# Changing a minibinder against an anti-sigma factor antagonist

The target was an anti-sigma factor antagonist from Streptosporangiaceae.

Target sequence: MTTPLEISVSEHKTVTVITLAGELDIATGDMVRSVVKELVGEGRTRVVIDASPLRFCDASGLEALLDSRAYILSVGGSLRLAGVHGVLALVLDVTGLRDLFVINKTPAESVTALSVTRQLSVV

Starting binder: MRLLIVKDGEPRVEDVTEEELEEYFEDDDVNVIIYEDKDYYLVVFYFSDGTISPFVPRKGSELEIR

A model of the two together, with the target as the first chain:
Amino acid sequence: MTTPLEISVSEHKTVTVITLAGELDIATGDMVRSVVKELVGEGRTRVVIDASPLRFCDASGLEALLDSRAYILSVGGSLRLAGVHGVLALVLDVTGLRDLFVINKTPAESVTALSVTRQLSVV
Amino acid sequence: MRLLIVKDGEPRVEDVTEEELEEYFEDDDVNVIIYEDKDYYLVVFYFSDGTISPFVPRKGSELEIR
Repeated sequence: MTTPLEISVSEHKTVTVITLAGELDIATGDMVRSVVKELVGEGRTRVVIDASPLRFCDASGLEALLDSRAYILSVGGSLRLAGVHGVLALVLDVTGLRDLFVINKTPAESVTALSVTRQLSVV
Repeated sequence: MRLLIVKDGEPRVEDVTEEELEEYFEDDDVNVIIYEDKDYYLVVFYFSDGTISPFVPRKGSELEIR
């Protein structure tokens, strides 16, 4: 069987990276929502969504990202996007929704940032 | 179909019919800008109240933009 979206999850200490490869749309958006819900239920609330291998994203796909953001934030977590390009980047730019997300160029930058933020709150 | 609606930076999703979507293309009070790329179109509706709605039809769909 072939699916239009493949989701990979990797752990980097206290940060979880979700990698989206393929097409994020109405048929696949629930896959992302389900992964995020599972991670939060396991106490993993520092999340990076890596869109580097994402080839397509429509309004339903963006809705899934917005829902995932809202859910993570509702439990006091943190979400970053990385590898934003193509239609996703254009939609975020024209709508002004880019400001709702914290975006890094690469997932490695996002992982580093989420690790450092934990230490800065000790002051 | 589901349409993303952004007003004052706040996103929400509404269900619209294909007829309602087609009406946006004909409405003099809606400014429509179309971006074309190799694999997709991005259609952006700019409503008079400042609302913005992006729509991403796949190339080859029934709603394909010419």

Nothing was measured in a lab: every structure and every effect came from computer prediction.

## Round 1: R2H and L4Y

Together, R2H and L4Y were predicted to be severely damaging, so the starting design remained the parent. On the binder's first strand, R2 had formed a salt bridge with target E63, and L4 had rested against target L62. The variant could not be placed reliably on the target. Histidine is short and mostly uncharged, and tyrosine is bulkier than leucine, so a lost bridge, crowding or both may have been responsible.

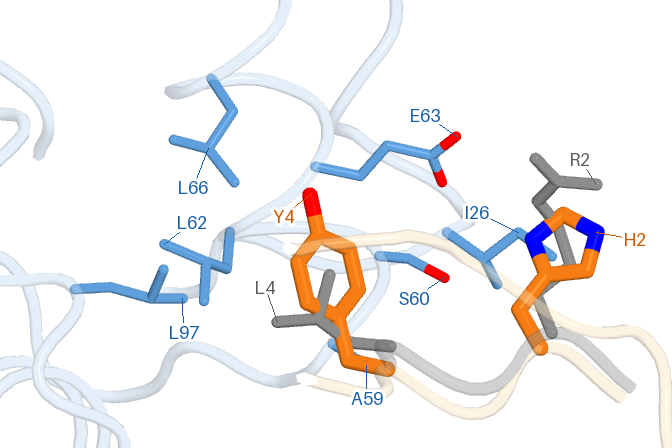
L4Y and R2H near target L62, E63 and L97, with old side chains in gray, new ones in orange and target residues in blue. Dashes in these pictures mark polar contacts in a single prediction; only those that persist from model to model count as bonds in the text.

## Round 2: G9W and V56N

Predicted affinity fell sharply with G9W and V56N, and both were dropped. In the binder's loops, G9 had only grazed target L97 and L100, while V56 had sat against target F56, D58 and V87. No trustworthy arrangement emerged for the variant. A polar amide probably suited that largely oily patch poorly, though replacing flexible glycine with tryptophan could also have strained its loop.

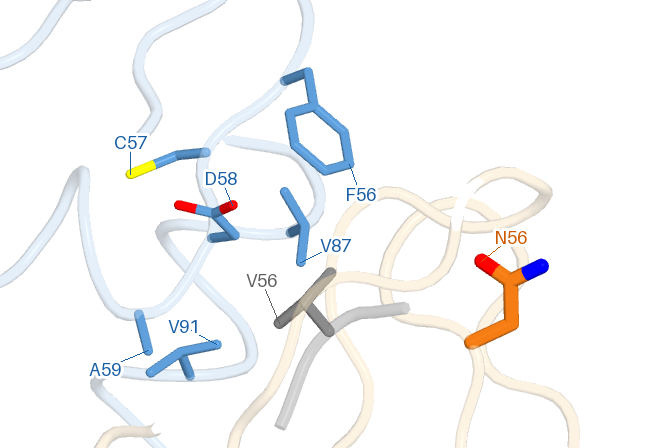
V56N, laid onto the parent's pose, beside target F56, D58 and V87.

## Round 3: P54A and V56I

P54A and V56I were predicted to stabilize the complex, and the variant became the parent. Binder I56 kept valine's partners, target F56, D58 and V87, while offering one more carbon. On the fifth strand, P54 had pressed against target V91 and T95, which A54 only brushed.

Elsewhere, binder L4 gained target L97 and binder V13 gained target A59, while binder V6 lost target T95. Fuller packing at position 56 or a small resettling of the strands may explain the gain, but neither change was tried alone.

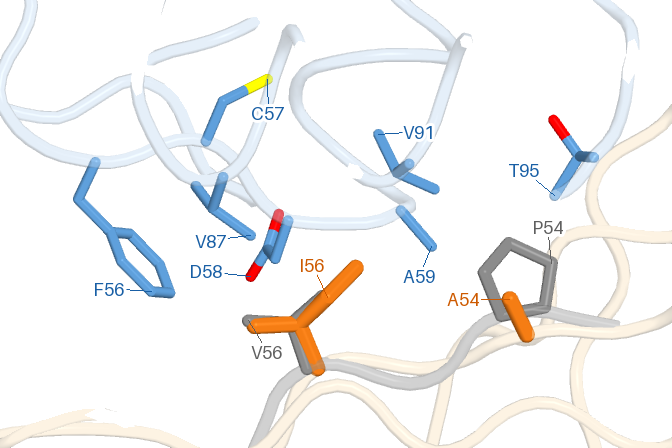
V56I and P54A among target F56, D58, V87, V91 and T95.

## Round 4: V6G and Y40L

The pair V6G and Y40L was predicted to destabilize the complex greatly and was discarded. Binder V6, on the first strand, had touched target L97, and the binder's loop residue Y40 had lain against target F56 and V87. The variant's position on the target was too uncertain to interpret. Both changes removed packing surface, and glycine also tends to weaken strands, so either could have contributed.

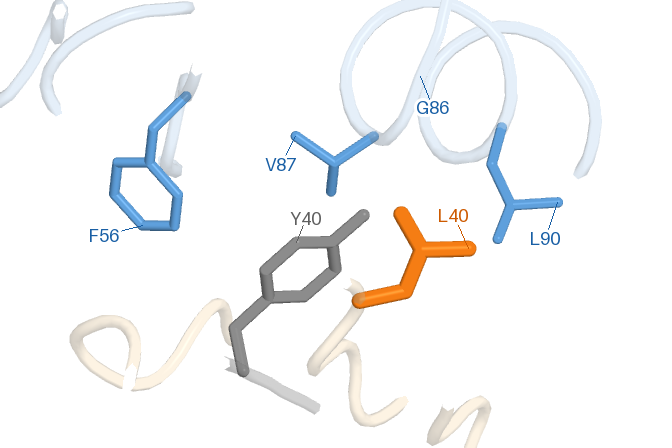
Y40L, overlaid on the parent's pose, near target F56, V87 and L90.

## Round 5: L4E and L42M

With L4E and L42M, predicted affinity dropped steeply, and the parent stayed. Binder L4 had met target L62 and L97, while L42, on the binder's fourth strand, had met target L90 and V91. No dependable complex was obtained. Burying a glutamate among leucines is costly and seems the likelier cause, although the more flexible methionine could not be cleared.

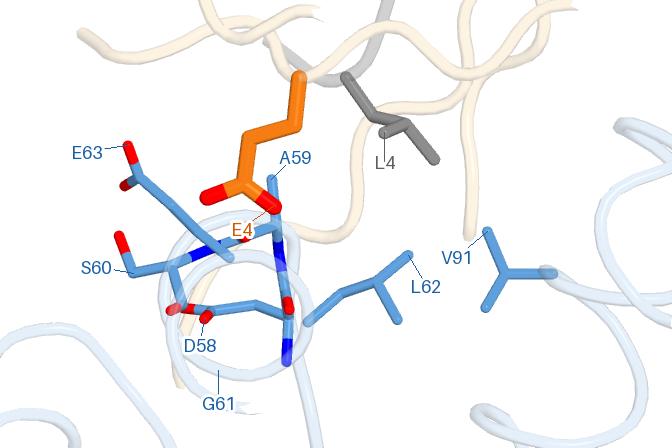
L4E, laid onto the parent's pose, near target A59, L62 and E63.

## Round 6: Y40L and L42K

Combining Y40L with L42K was predicted to be highly damaging, and neither was kept. In the parent, these two binder residues had covered target F56, V87, L90 and V91. The variant had no convincing placement. Plausibly, this hydrophobic surface offered nothing to offset a lysine's charge, and leucine covered it less well than an aromatic ring.

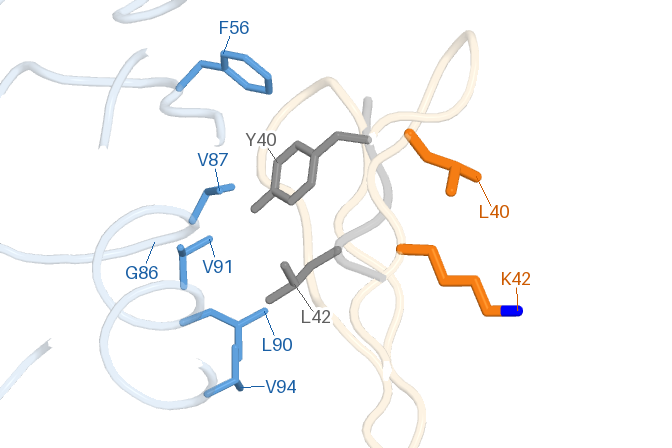
Y40L and L42K with target F56, V87, L90 and V91.

## Round 7: R2E and L42Y

R2E and L42Y were predicted to destabilize the complex strongly, leaving the parent in place. Binder position 2 lost its salt bridge to target E63. The glutamate instead touched target I26 and hydrogen-bonded to target S60, but lay near the like charge of target D58. Binder Y42 leaned on target V87, giving up leucine's contacts with target L90 and V91.

Binder V6 regained target T95, yet the new contacts did not compensate. Charge repulsion and poorer hydrophobic packing were both reasonable explanations.

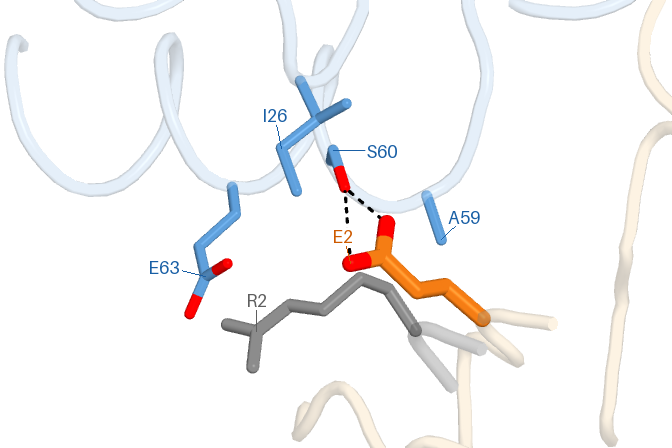
R2E near target I26, S60 and E63.

## Round 8: V13A and I56L

Predicted affinity fell with V13A and I56L, so the pair was set aside. On the binder's second strand, A13 still touched target E63 but lost valine's contact with target A59. Binder L56 kept target F56, D58 and V87 and added V91, and binder V44 reached target V94. These contacts did not clearly explain the decline. The branched shapes of valine and isoleucine may simply have fitted better.

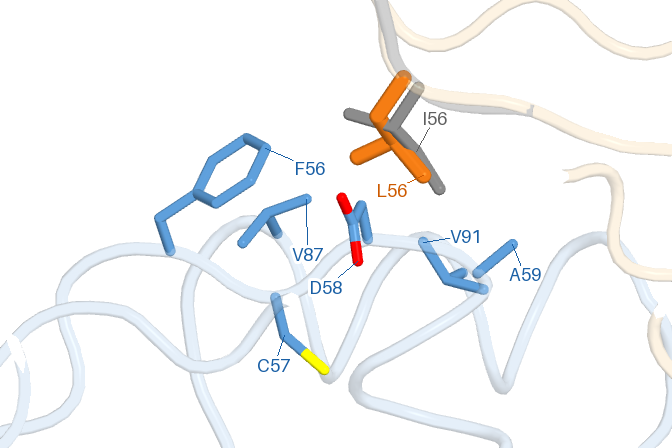
I56L beside target F56, D58, V87 and V91.

## Round 9: V13K and L42F

V13K with L42F was predicted to be very damaging and was not carried forward. Binder V13 had fitted against target A59 and E63, and binder L42 against target L90 and V91. Lysine might have paired with target E63, but no reliable complex was available to show it. Both replacements were larger, so crowding at either site was possible.

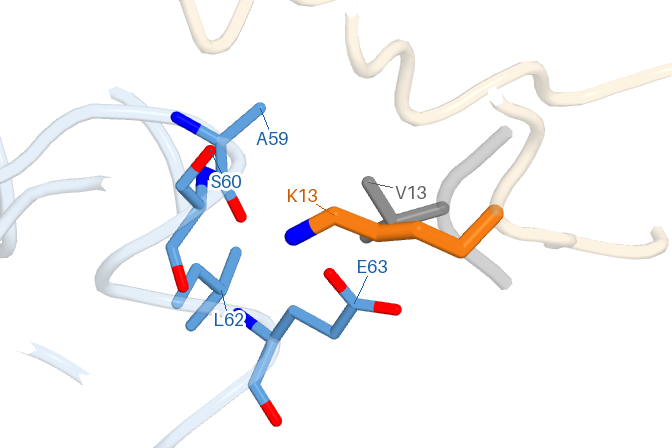
V13K, overlaid on the parent's pose, near target A59 and E63.

## Round 10: L3I and Y40W

Predicted affinity rose with L3I and Y40W, and both entered the parent. On the binder's first strand, position 3 only skimmed target A59 before and after. Binder W40 retained tyrosine's contacts with target F56 and V87 and extended to target L90. The broader ring probably covered this hydrophobic patch better, though this round could not separate the two changes.

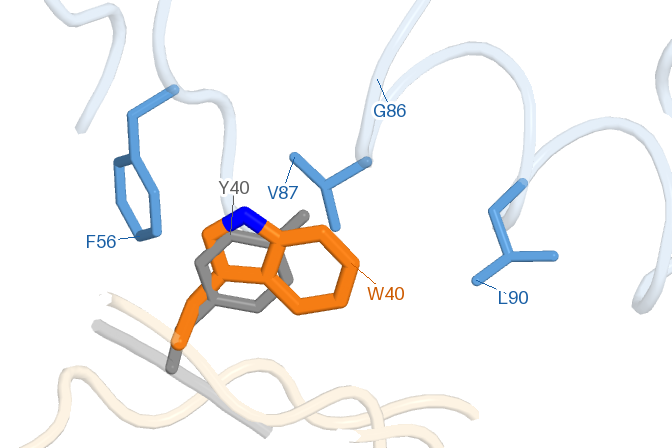
Y40W beside target F56, V87 and L90.

## Round 11: K7R and E62G

The changes K7R and E62G were predicted to be advantageous and were carried forward. Neither binder position 7, on the first strand, nor binder position 62, in a loop, had a lasting contact with the target before or after. The contacts therefore did not explain the gain, which may have come indirectly from the binder's own conformation or charge.

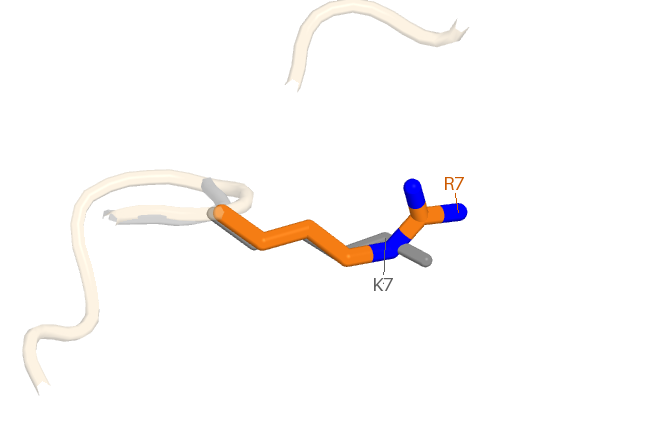
K7R, with no target residue close enough to be drawn.

## Round 12: R2K and V32T

R2K and V32T were predicted to be tolerated, without a gain that would displace the parent. Binder K2 lay against target A59 and S60 instead of bridging to target E63. Position 32, on the binder's third strand, made no consistent target contact in either form. The salt bridge thus appeared dispensable, at least with a positive side chain still present.

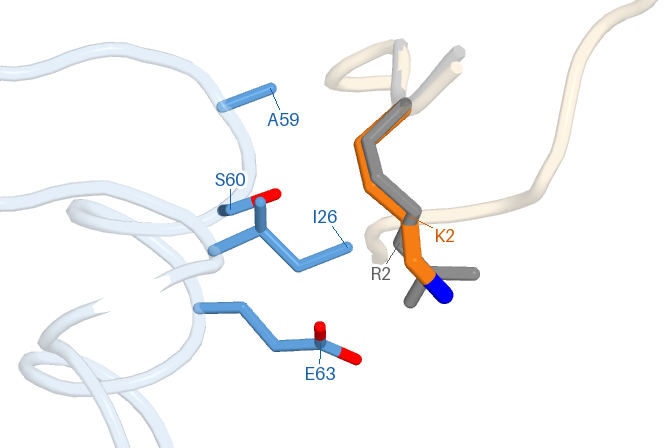
R2K near target A59, S60 and E63.

## Round 13: R2K and Y24L

Predicted affinity hardly moved with R2K and Y24L, and the parent was retained. Binder K2 again exchanged the bridge to target E63 for contact with target A59 and S60. In the binder's first helix, neither Y24 nor L24 steadily engaged the target, which may be why losing the ring mattered little.

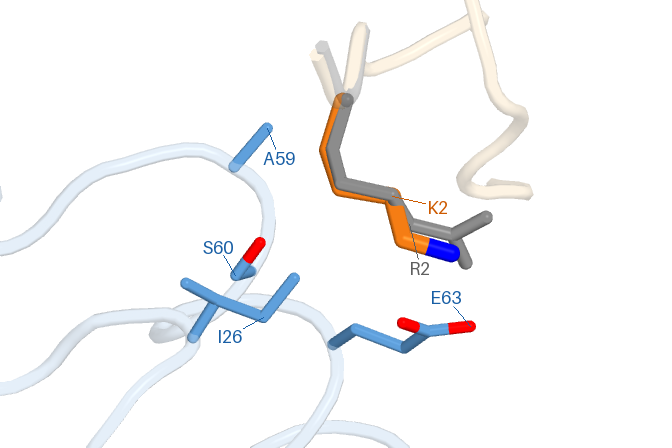
R2K with target I26, A59, S60 and E63.

## Round 14: R2K and S48K

Pairing R2K with S48K was predicted to be about neutral, so neither was adopted. Binder K2 rested on target A59, without the bridge to target E63. The binder's loop position 48 had no regular target partner as serine or lysine, so the added charge apparently found nothing to pair with across the interface.

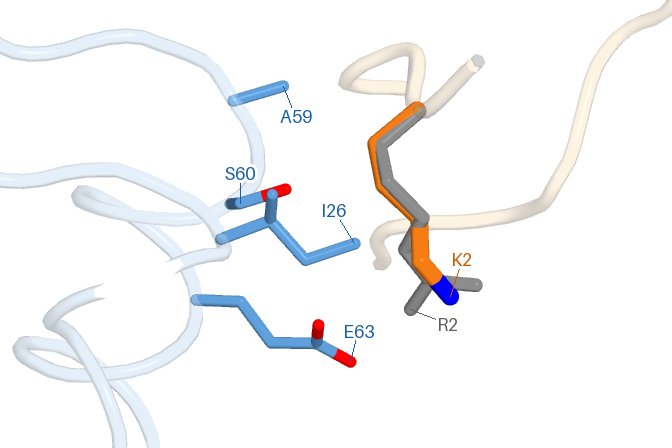
R2K beside target A59 and E63.

## Round 15: L4M and V13N

L4M and V13N were predicted to destabilize the complex and were rejected. In this parent, binder L4 touched target L62, T95 and L97, and methionine traded T95 for target L66. Binder N13 stayed against target E63 but replaced valine's packing on target A59 with a hydrogen bond to its backbone. That bond may not have repaid the cost of taking an amide out of water, or methionine may have fitted less snugly.

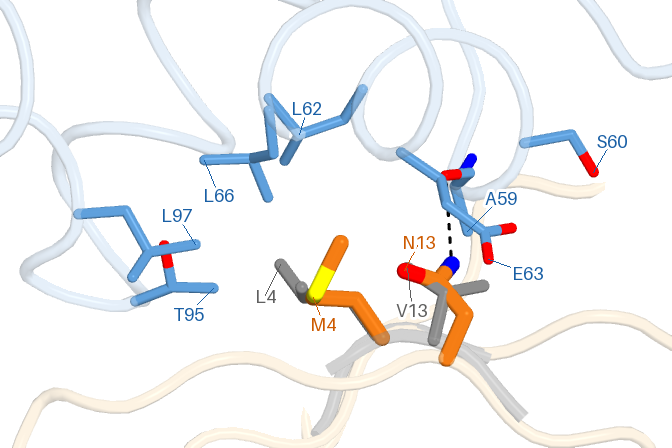
L4M and V13N among target A59, L62, E63, L66, T95 and L97.

## Round 16: I3L and W40Y

The reversions I3L and W40Y lowered predicted affinity, so the parent kept I3 and W40. Binder position 3 grazed target A59 either way, and both rings at binder position 40 lay against target F56 and V87. Tryptophan's earlier contact with target L90 was absent in this parent, so the contacts alone did not explain the difference. Its larger surface remained a possible reason.

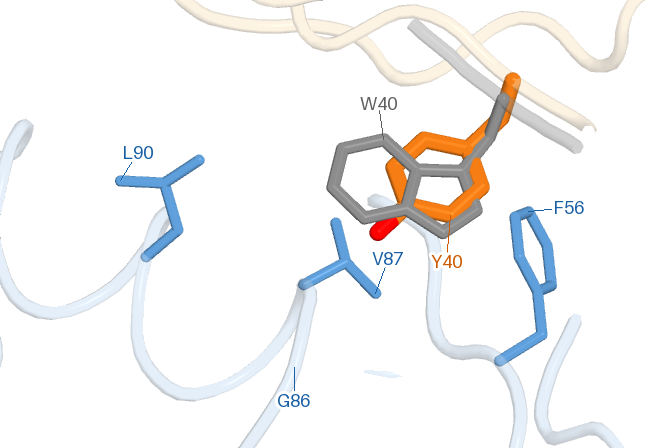
W40Y near target F56, V87 and L90.

## Round 17: R2K and E10I

R2K and E10I left predicted affinity essentially level, and the parent stood. Binder K2 lacked the bridge to target E63 and made only glancing contact with target I26, A59 and S60. Position 10, on the binder's second strand, had no persistent target contact before or after, so its new hydrophobic surface presumably went unused.

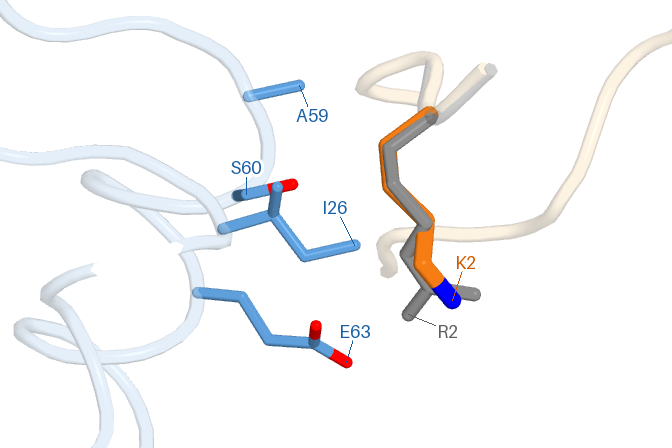
R2K near target I26, A59 and S60.

## Round 18: R2K and I3L

Together, R2K and I3L were predicted to be tolerated, and the parent was unchanged. Binder K2 touched target S60 in place of arginine's bridge to target E63, while binder L3 brushed target A59 much as isoleucine had. Since leucine at position 3 seemed harmless here, position 40 was the likelier source of the effects in rounds 10 and 16.

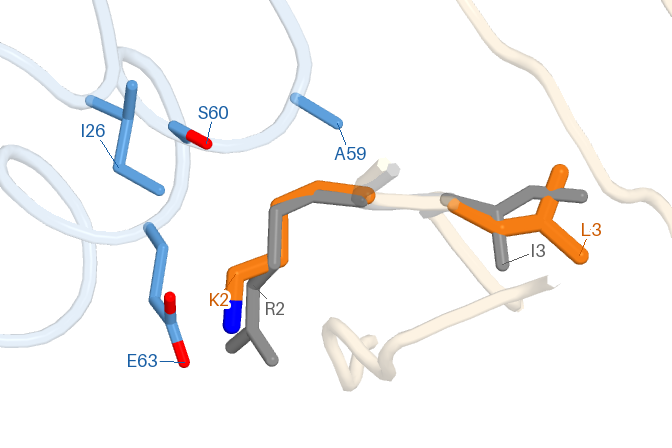
R2K and I3L near target A59, S60 and E63.

## The final design

The best design was the parent from round 11, carrying L3I, K7R, Y40W, P54A, V56I and E62G. Its predicted affinity was far above that of the starting binder, and its interface was modelled with confidence.

Final binder: MRILIVRDGEPRVEDVTEEELEEYFEDDDVNVIIYEDKDWYLVVFYFSDGTISAFIPRKGSGLEIR

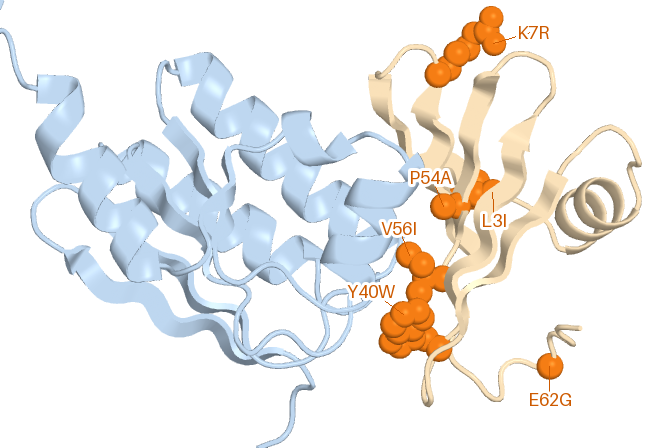
The whole final complex, with the target in pale blue, the binder in pale orange and side chains that differ from the start as orange spheres.

## What this target wants from a binder

The predictions favored closely fitted hydrophobic side chains over two patches. On the first, binder W40 and I56 covered target F56 and V87, with I56 also reaching target D58 and V91. Binder L42 met target L90 and V91, and binder Y35 met target L90 and V94. The preferred combination was a large aromatic ring at 40, leucine at 42 and isoleucine at 56, the last alongside alanine at 54.

On the second patch, binder L4, V6, P11 and I52 together covered target L62, L66, T95, L97 and L100, while binder V13 lay against target A59 and E63. Leucine at 4 and valine at 6 and 13 were favored over every variant that replaced them.

Positive residues complemented the target's acidic groups: binder R58 bridged to target E23 and D25, and binder R2 to target E63. Lysine served about equally well at position 2, even without the bridge. Binder P11, Y35, I52 and R58 were never varied, so their roles rested on modelled contacts alone.

The predictions disfavored designs with glutamate or histidine at binder position 2, charged or amide side chains at 4, 13, 42 or 56, aromatic rings at 4 or 42, or smaller residues at 6, 13 or 40. Because changes always came in pairs, each of these single-position preferences remained an inference.